# Side-chain swaps in a minibinder against a cupin type-2 domain-containing protein

Target, a cupin type-2 domain-containing protein: MSQFEKRFVHDEDLTWETVGEGLRRKIMSYDNNVMMVKVAFEKGAIGSLHSHYHTQISYVESGAFEITIEGKTEVLKQGDTYYIPPHIVHGAVALEAGVLVDVFAPFREDFV

Starting binder: SFAEEVREAVKRMSADELADRLVEAHERAVREGDREVQRFFLRAAREAYESSENALKFFLAVARGDKEAAREYLREFLGEEGGFERLLEIVR

All structures and binding outcomes here were predicted from scored models, not measured.

## Arg46Lys, Leu60Ile, Ala63Gln

In the starting binder, Arg46 formed a salt bridge with target Glu66 and touched Thr73, while Leu60 and Ala63 covered target Glu70, Val89 and Leu49. With Lys, Ile and Gln in their places, computed binding went down sharply, and the start remained the current lead. No reliable binding arrangement emerged. Gln may have crowded the space that Ala occupied.

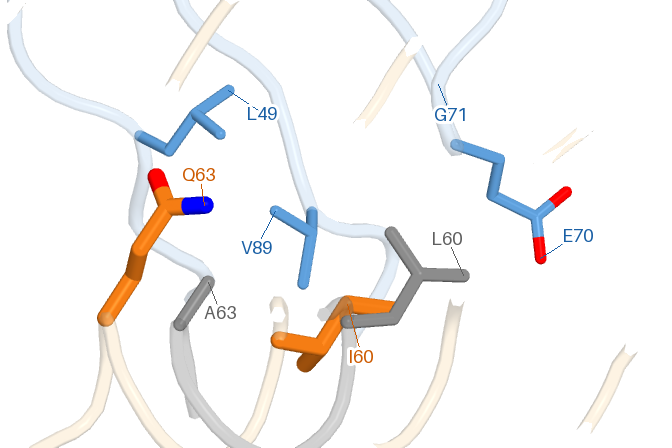
Ala63Gln and Leu60Ile near target Leu49, Glu70 and Val89, with old side chains gray, new ones orange and target residues blue. Throughout, dashed lines are the polar contacts of just the one model drawn; the text follows the consensus of the predictions, so the two can differ.

## Arg35Tyr, Arg39Lys, Arg46Tyr

Three arginines of binder helix 3 were swapped. Arg35 and Arg46 had paired with target Glu21 and Glu66, and Arg39 had rested on target Ile46. The variant came out far behind in the prediction. Its placement was uncertain, but neutral Tyr could have preserved neither salt bridge.

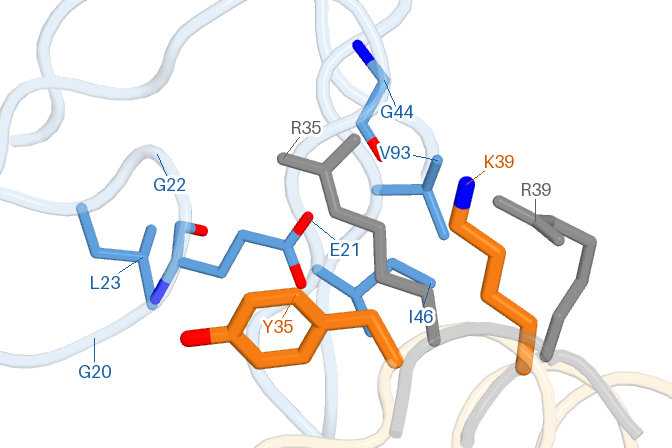
Arg35Tyr and Arg39Lys overlaid on the earlier pose, near target Glu21 and Ile46.

## His26Trp, Arg35Tyr, Arg64His

His26 in binder helix 2 had hydrogen-bonded to the backbone of target Leu49, and Arg64 in helix 4 had touched target Val89. Swapping both along with Arg35 was predicted to destabilize the complex greatly. The new contacts could not be trusted. Tryptophan's bulk and the missing charge at 35 were both plausible causes.

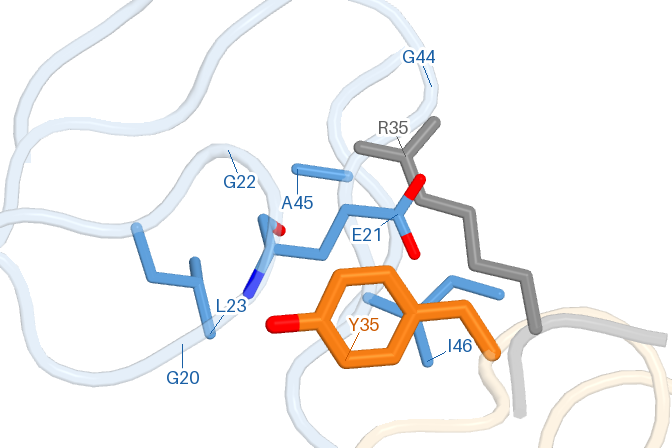
Arg35Tyr overlaid on the earlier pose, near target Glu21, Ala45 and Ile46.

## Val30Ala, Leu42Ala, Tyr49Lys

Binder Val30 had grazed target Ser48, Leu42 had lain against target Leu49 and Gly91, and Tyr49 against target Gly71 and Lys72. The variant was far inferior by the score and found no convincing fit. Ala at 42 may have left a gap in the nonpolar packing, although that swap was not tested alone.

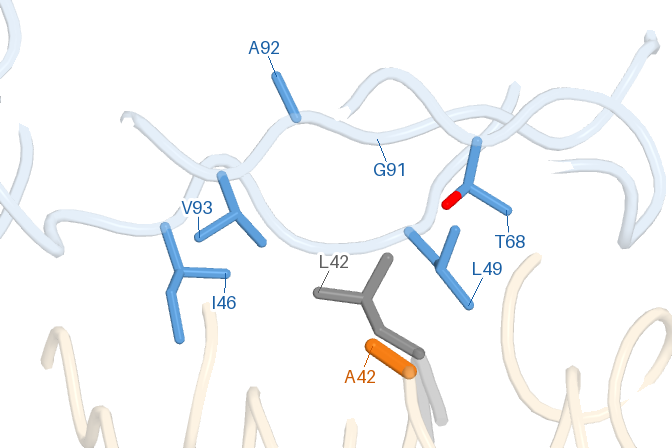
Leu42Ala beside target Ile46, Leu49 and Gly91.

## Ala45Ser, Arg46Ser, Leu56His, Leu60Met

Besides Arg46, this variant changed binder Ala45, which had brushed target Leu49 and Gly71, and two helix 4 leucines lying on target Glu70. The modelled interface deteriorated greatly. His56 and Met60 kept their predecessors' partners, and Ser46 hydrogen-bonded to target Thr73 and the Gly71 backbone. These bonds apparently did not offset losing the bridge to target Glu66 and the contact of Leu42 with target Gly91.

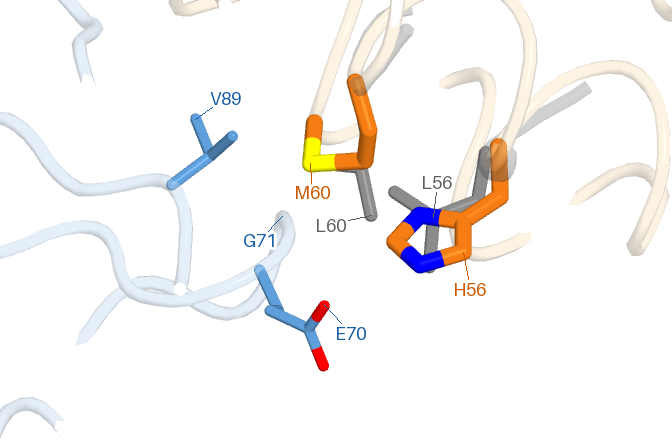
Leu60Met and Leu56His beside target Glu70, Gly71 and Val89.

## His26Phe, Arg46Gln, Ser51Asp, Leu60Gln

Binder His26, Arg46 and Leu60 had engaged target Leu49, Glu66 and Glu70, respectively, whereas binder Ser51 had no steady partner. Computed binding went down steeply. Phe26 touched target Leu49 without the backbone bond, and Gln46 traded the salt bridge for hydrogen bonds to target Thr68 and Thr73. Gln60 kept only target Val89, which Ala63 and Arg64 released. Together, these losses probably outweighed a new bridge from Arg35 to target Glu42.

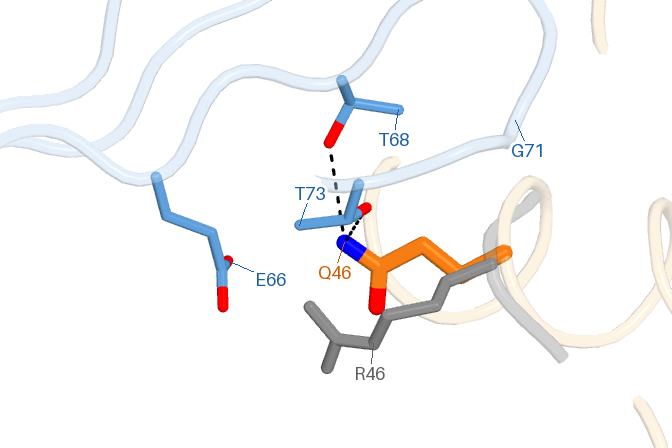
Arg46Gln beside target Glu66, Thr68 and Thr73.

## His26Phe, Arg35Ser, Tyr49Gly

These swaps removed the binder groups that had bonded to target Leu49, paired with target Glu21 and covered target Gly71. In the prediction, the variant came out far behind the current lead, still the starting design. Its position was unresolved. Beyond the missing side chains, flexible Gly may have loosened helix 3.

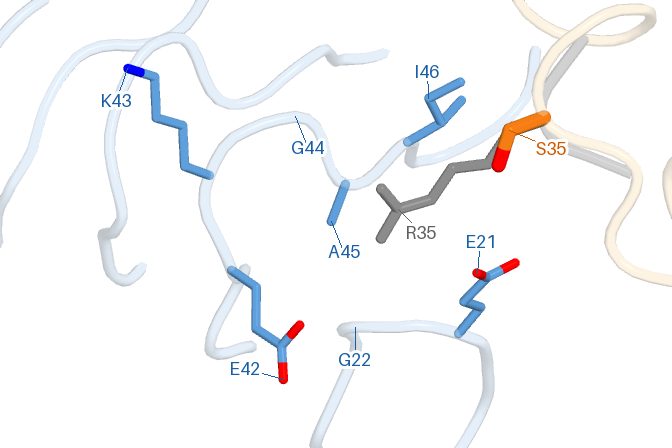
Arg35Ser near target Glu21, Glu42 and Ile46.

## Arg35Val, Phe40Ile, Arg43Ile, Tyr49Gly

All four swaps fell in binder helix 3, where Arg35 had reached target Glu21 and Tyr49 target Gly71 and Lys72. Phe40 and Arg43 had no lasting target contact. The variant proved far inferior by the score, with no dependable docking. Val and Ile branch close to the backbone and, like Gly, suit helices poorly, which may have compounded the loss of charge.

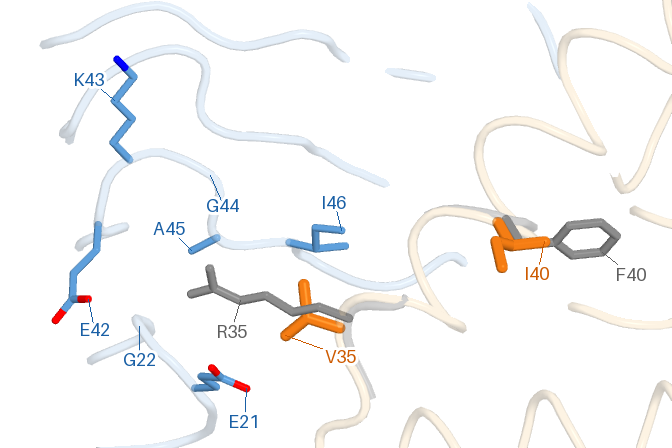
Arg35Val and Phe40Ile, with target Glu21, Glu42 and Ile46.

## Leu56Phe, Leu60Met, Ala63Ser, Arg64Lys

This variant resurfaced the side of binder helix 4 that had met target Glu70, Val89 and Leu49. The swaps were predicted to destabilize the complex severely. No trustworthy contacts were available to explain why, though polar Ser may have been a poor match for target Leu49 and Val89.

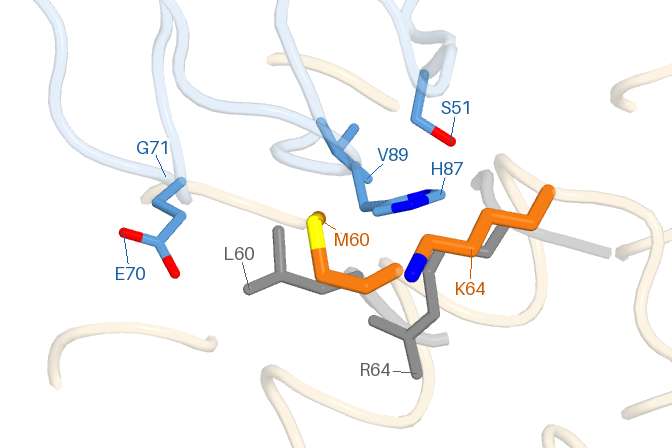
Leu60Met and Arg64Lys near target Ser51, Glu70 and Val89.

## Val30Ala, Gln38Gly, Tyr49Arg

Binder Val30 had skimmed target Ser48, Gln38 had leaned on target Ile46, and Tyr49 on target Gly71 and Lys72. Computed binding went far down, and the model did not settle on an orientation. Gly may have weakened the helix, or Arg may have been repelled by target Lys72.

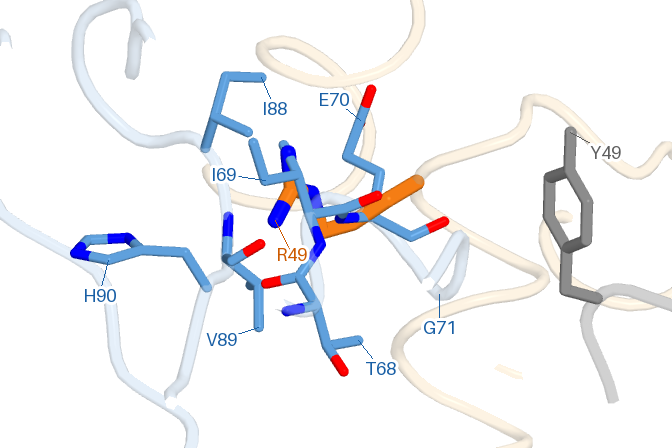
Tyr49Arg overlaid on the earlier pose, near target Glu70 and Gly71.

## Gly33Arg, Gln38Glu, Ala63Val

Gly33, in a binder loop, had only just reached target Glu21. Gln38 had touched target Ile46, and Ala63 target Leu49 and Val89. By the score, the variant was far inferior. Yet Arg33 bonded to the backbone of target Val19, Glu38 bonded to target Ser48, and Val63 added target His50. Although Leu42 lost target Gly91, the contacts did not explain so large a drop.

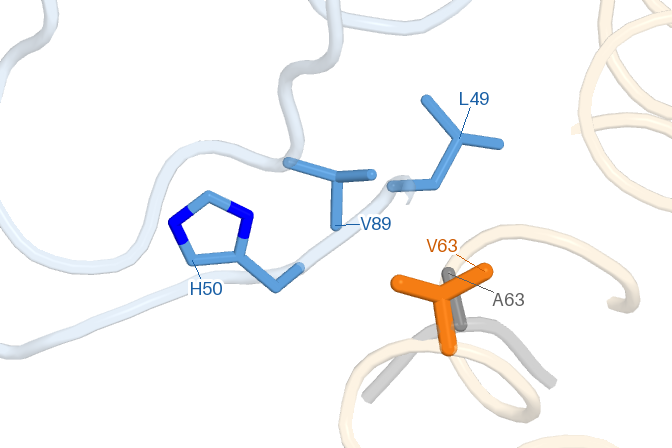
Ala63Val beside target Leu49, His50 and Val89.

## Leu42Ile, Ala45Ser, Arg46Lys

In binder helix 3, Leu42 had touched target Leu49 and Gly91, Ala45 had brushed target Leu49 and Gly71, and Arg46 had engaged target Glu66 and Thr73. The modelled interface improved, and this variant became the current lead, carrying all three swaps forward.

Ile42 kept target Leu49, Ser45 added a faint touch on target Thr68, and Lys46 lay against target Thr73. Farther along the helix, Arg35 gained a salt bridge to target Glu42, a bond to the Lys43 backbone and contact with Gly44. These modest swaps may have let the helix sit better, though none could be credited alone. Both Ser45 and Lys46 had earlier appeared in variants that fell behind.

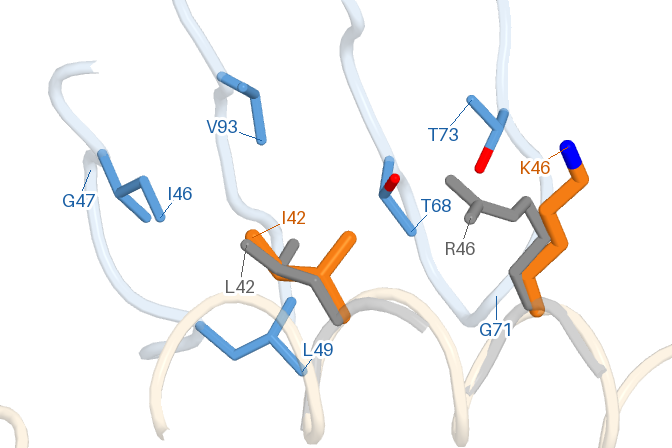
Leu42Ile and Arg46Lys near target Leu49, Thr68 and Thr73.

## Arg39Ala, Ser45Thr, Tyr49Asn, Arg64Glu

In the new lead, Arg39 touched target Ile46, Tyr49 target Gly71 and Lys72, and Arg64 target Val89, while Ser45 made only glancing contacts. The variant came out ahead in the prediction and became the current lead, with all four swaps retained.

Glu64 hydrogen-bonded to target Ser51 while keeping Val89. Ala39 and Thr45 scarcely met the target, Asn49 kept only target Gly71, and Arg35 left target Ile46. A carboxylate readily accepts a bond from a serine hydroxyl, so Glu64 may have helped, but its effect was not isolated.

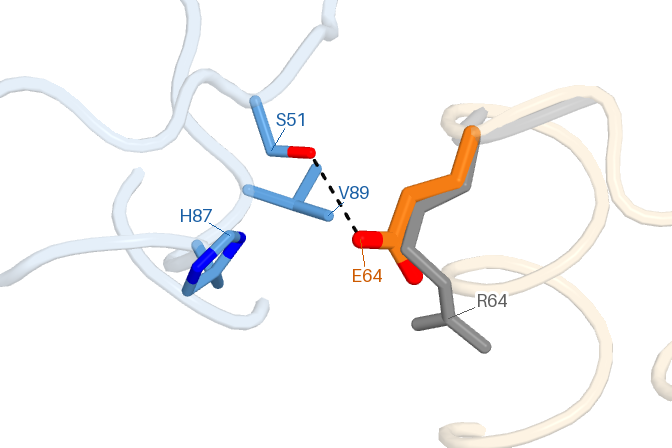
Arg64Glu beside target Ser51, His87 and Val89.

## Arg35Met, Ala39Gln, Lys46Glu, Leu60Trp

In the current lead, Arg35 bridged target Glu21 and Glu42, and Lys46 now paired with target Glu66. Ala39 grazed target Ile46, and Leu60 covered target Glu70 and Val89. Replacing all four sent computed binding down sharply and left the placement uncertain. Met could not form salt bridges, and Glu46 probably faced repulsion from target Glu66.

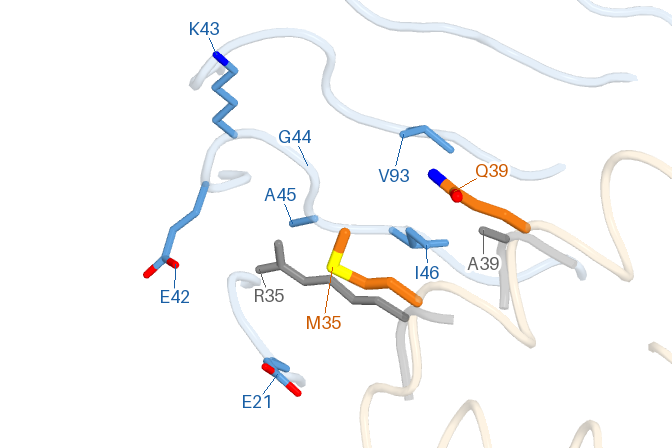
Arg35Met and Ala39Gln near target Glu21, Glu42 and Ile46.

## His26Ile, Gln38Ile, Lys46Gln, Leu60Met

Along with Leu60, this variant swapped three polar binder residues: His26, bonded to the backbone of target Leu49; Gln38, now bonded to target Ser48; and Lys46, paired with target Glu66. The modelled interface deteriorated severely, with no credible arrangement remaining. A likely reason was that Ile side chains cannot hydrogen-bond and Gln carries no charge.

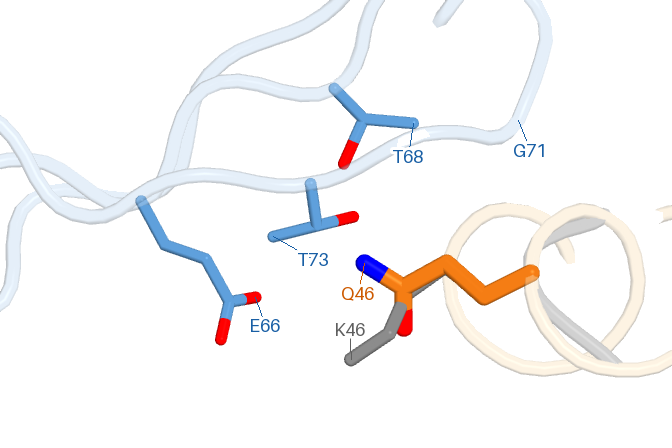
Lys46Gln overlaid on the earlier pose, near target Glu66 and Thr73.

## Asn49Trp, Leu60Phe, Ala63Ile, Glu64Lys

Binder Asn49 had touched target Gly71, while Leu60, Ala63 and Glu64 had surrounded target Val89, with Glu64 also bonding to target Ser51. These swaps were predicted to destabilize the complex greatly. The geometry was unreliable, but three bulkier side chains may have held the helices away from the target, and Lys could not accept a hydrogen bond as Glu could.

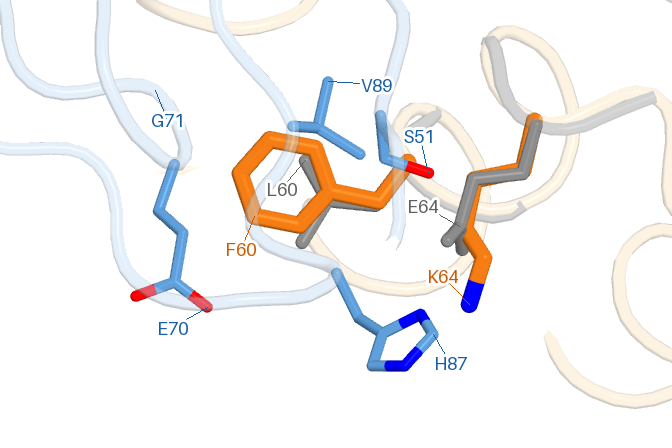
Leu60Phe and Glu64Lys overlaid on the earlier pose, near target Ser51, Glu70 and Val89.

## Arg35Asn, Gln38Tyr, Ala39Arg, Phe41Tyr

Binder Arg35 had held two target glutamates, and Gln38 had met target Ile46 and Ser48. Ala39 and Phe41 had lightly touched target Ile46 and Leu49, respectively. The variant came out far behind in the prediction and could not be placed with confidence. Short, neutral Asn probably could not replace the arginine's network, and Tyr38 may have added crowding.

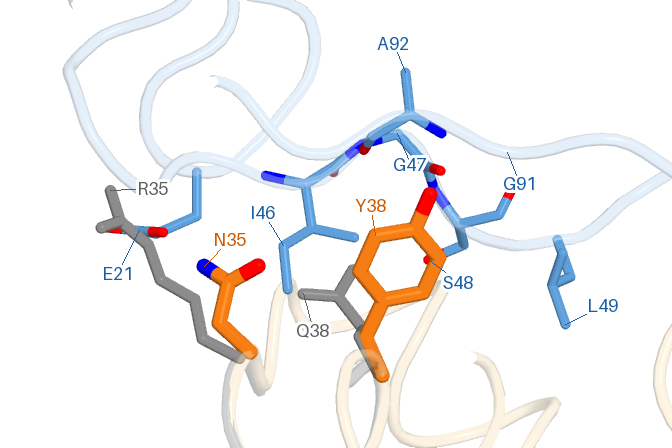
Arg35Asn and Gln38Tyr overlaid on the earlier pose, near target Glu21, Ile46 and Ser48.

## Arg35Asn, Phe41Ile, Lys46Glu, Glu64Asn

Binder Arg35 and Lys46 had supplied the salt bridges, Phe41 had grazed target Leu49, and Glu64 had bonded to target Ser51. The variant was inferior by the score and was not kept. Asn35 rested on target Ile46, Ile41 stayed marginal, and Glu46 and Asn64 bonded to target Thr73 and Ser51. His26 gained packing against target Leu49, but Gln38 lost its bond to target Ser48, and Ala63 and Asn64 no longer covered target Val89. The missing salt bridges likely contributed to the decline.

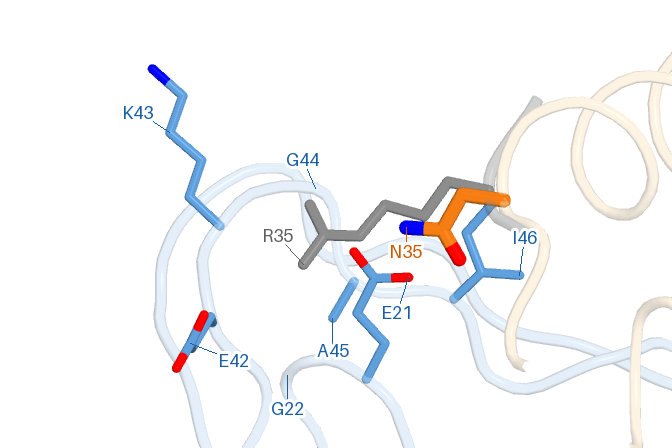
Arg35Asn near target Glu21, Glu42 and Ile46.

## Arg39Ala, Leu42Ile, Ala45Thr, Arg46Lys, Tyr49Asn and Arg64Glu together

The best design overall combined these six swaps. It was far superior to the start by the score, and its interface was predicted with confidence.

Final binder: SFAEEVREAVKRMSADELADRLVEAHERAVREGDREVQAFFIRATKEANESSENALKFFLAVAEGDKEAAREYLREFLGEEGGFERLLEIVR

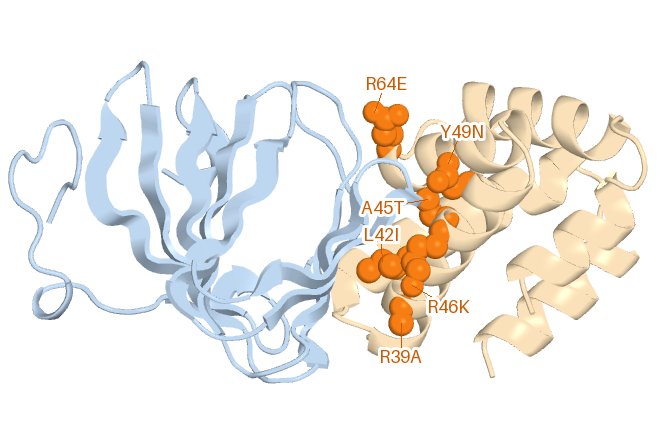
The final complex, with the target pale blue, the binder pale orange and side chains that differ from the start as orange spheres.

The predictions favored positive binder side chains facing the target's glutamates. Arg35 reached target Glu21, Glu42 and the backbone of Lys43 and Gly44, while Lys46 met target Glu66 and Thr73. They also favored compact aliphatic packing over target Leu49 and Val89, supplied by binder Ile42, Leu60 and the small Ala63. Around that patch, polar binder residues made hydrogen bonds: His26 to the backbone of target Leu49, Gln38 to target Ser48 and Glu64 to target Ser51. Large side chains were not needed at binder positions 39 and 49, where Ala and Asn sufficed.

The predictions disfavored variants that removed the positive charge at binder position 35 or 46, put Gly into helix 3, or replaced His26, Gln38, Leu60 or Ala63. Extra contacts alone did not ensure better computed binding. Because every variant combined several swaps, these preferences for individual positions remained inferences.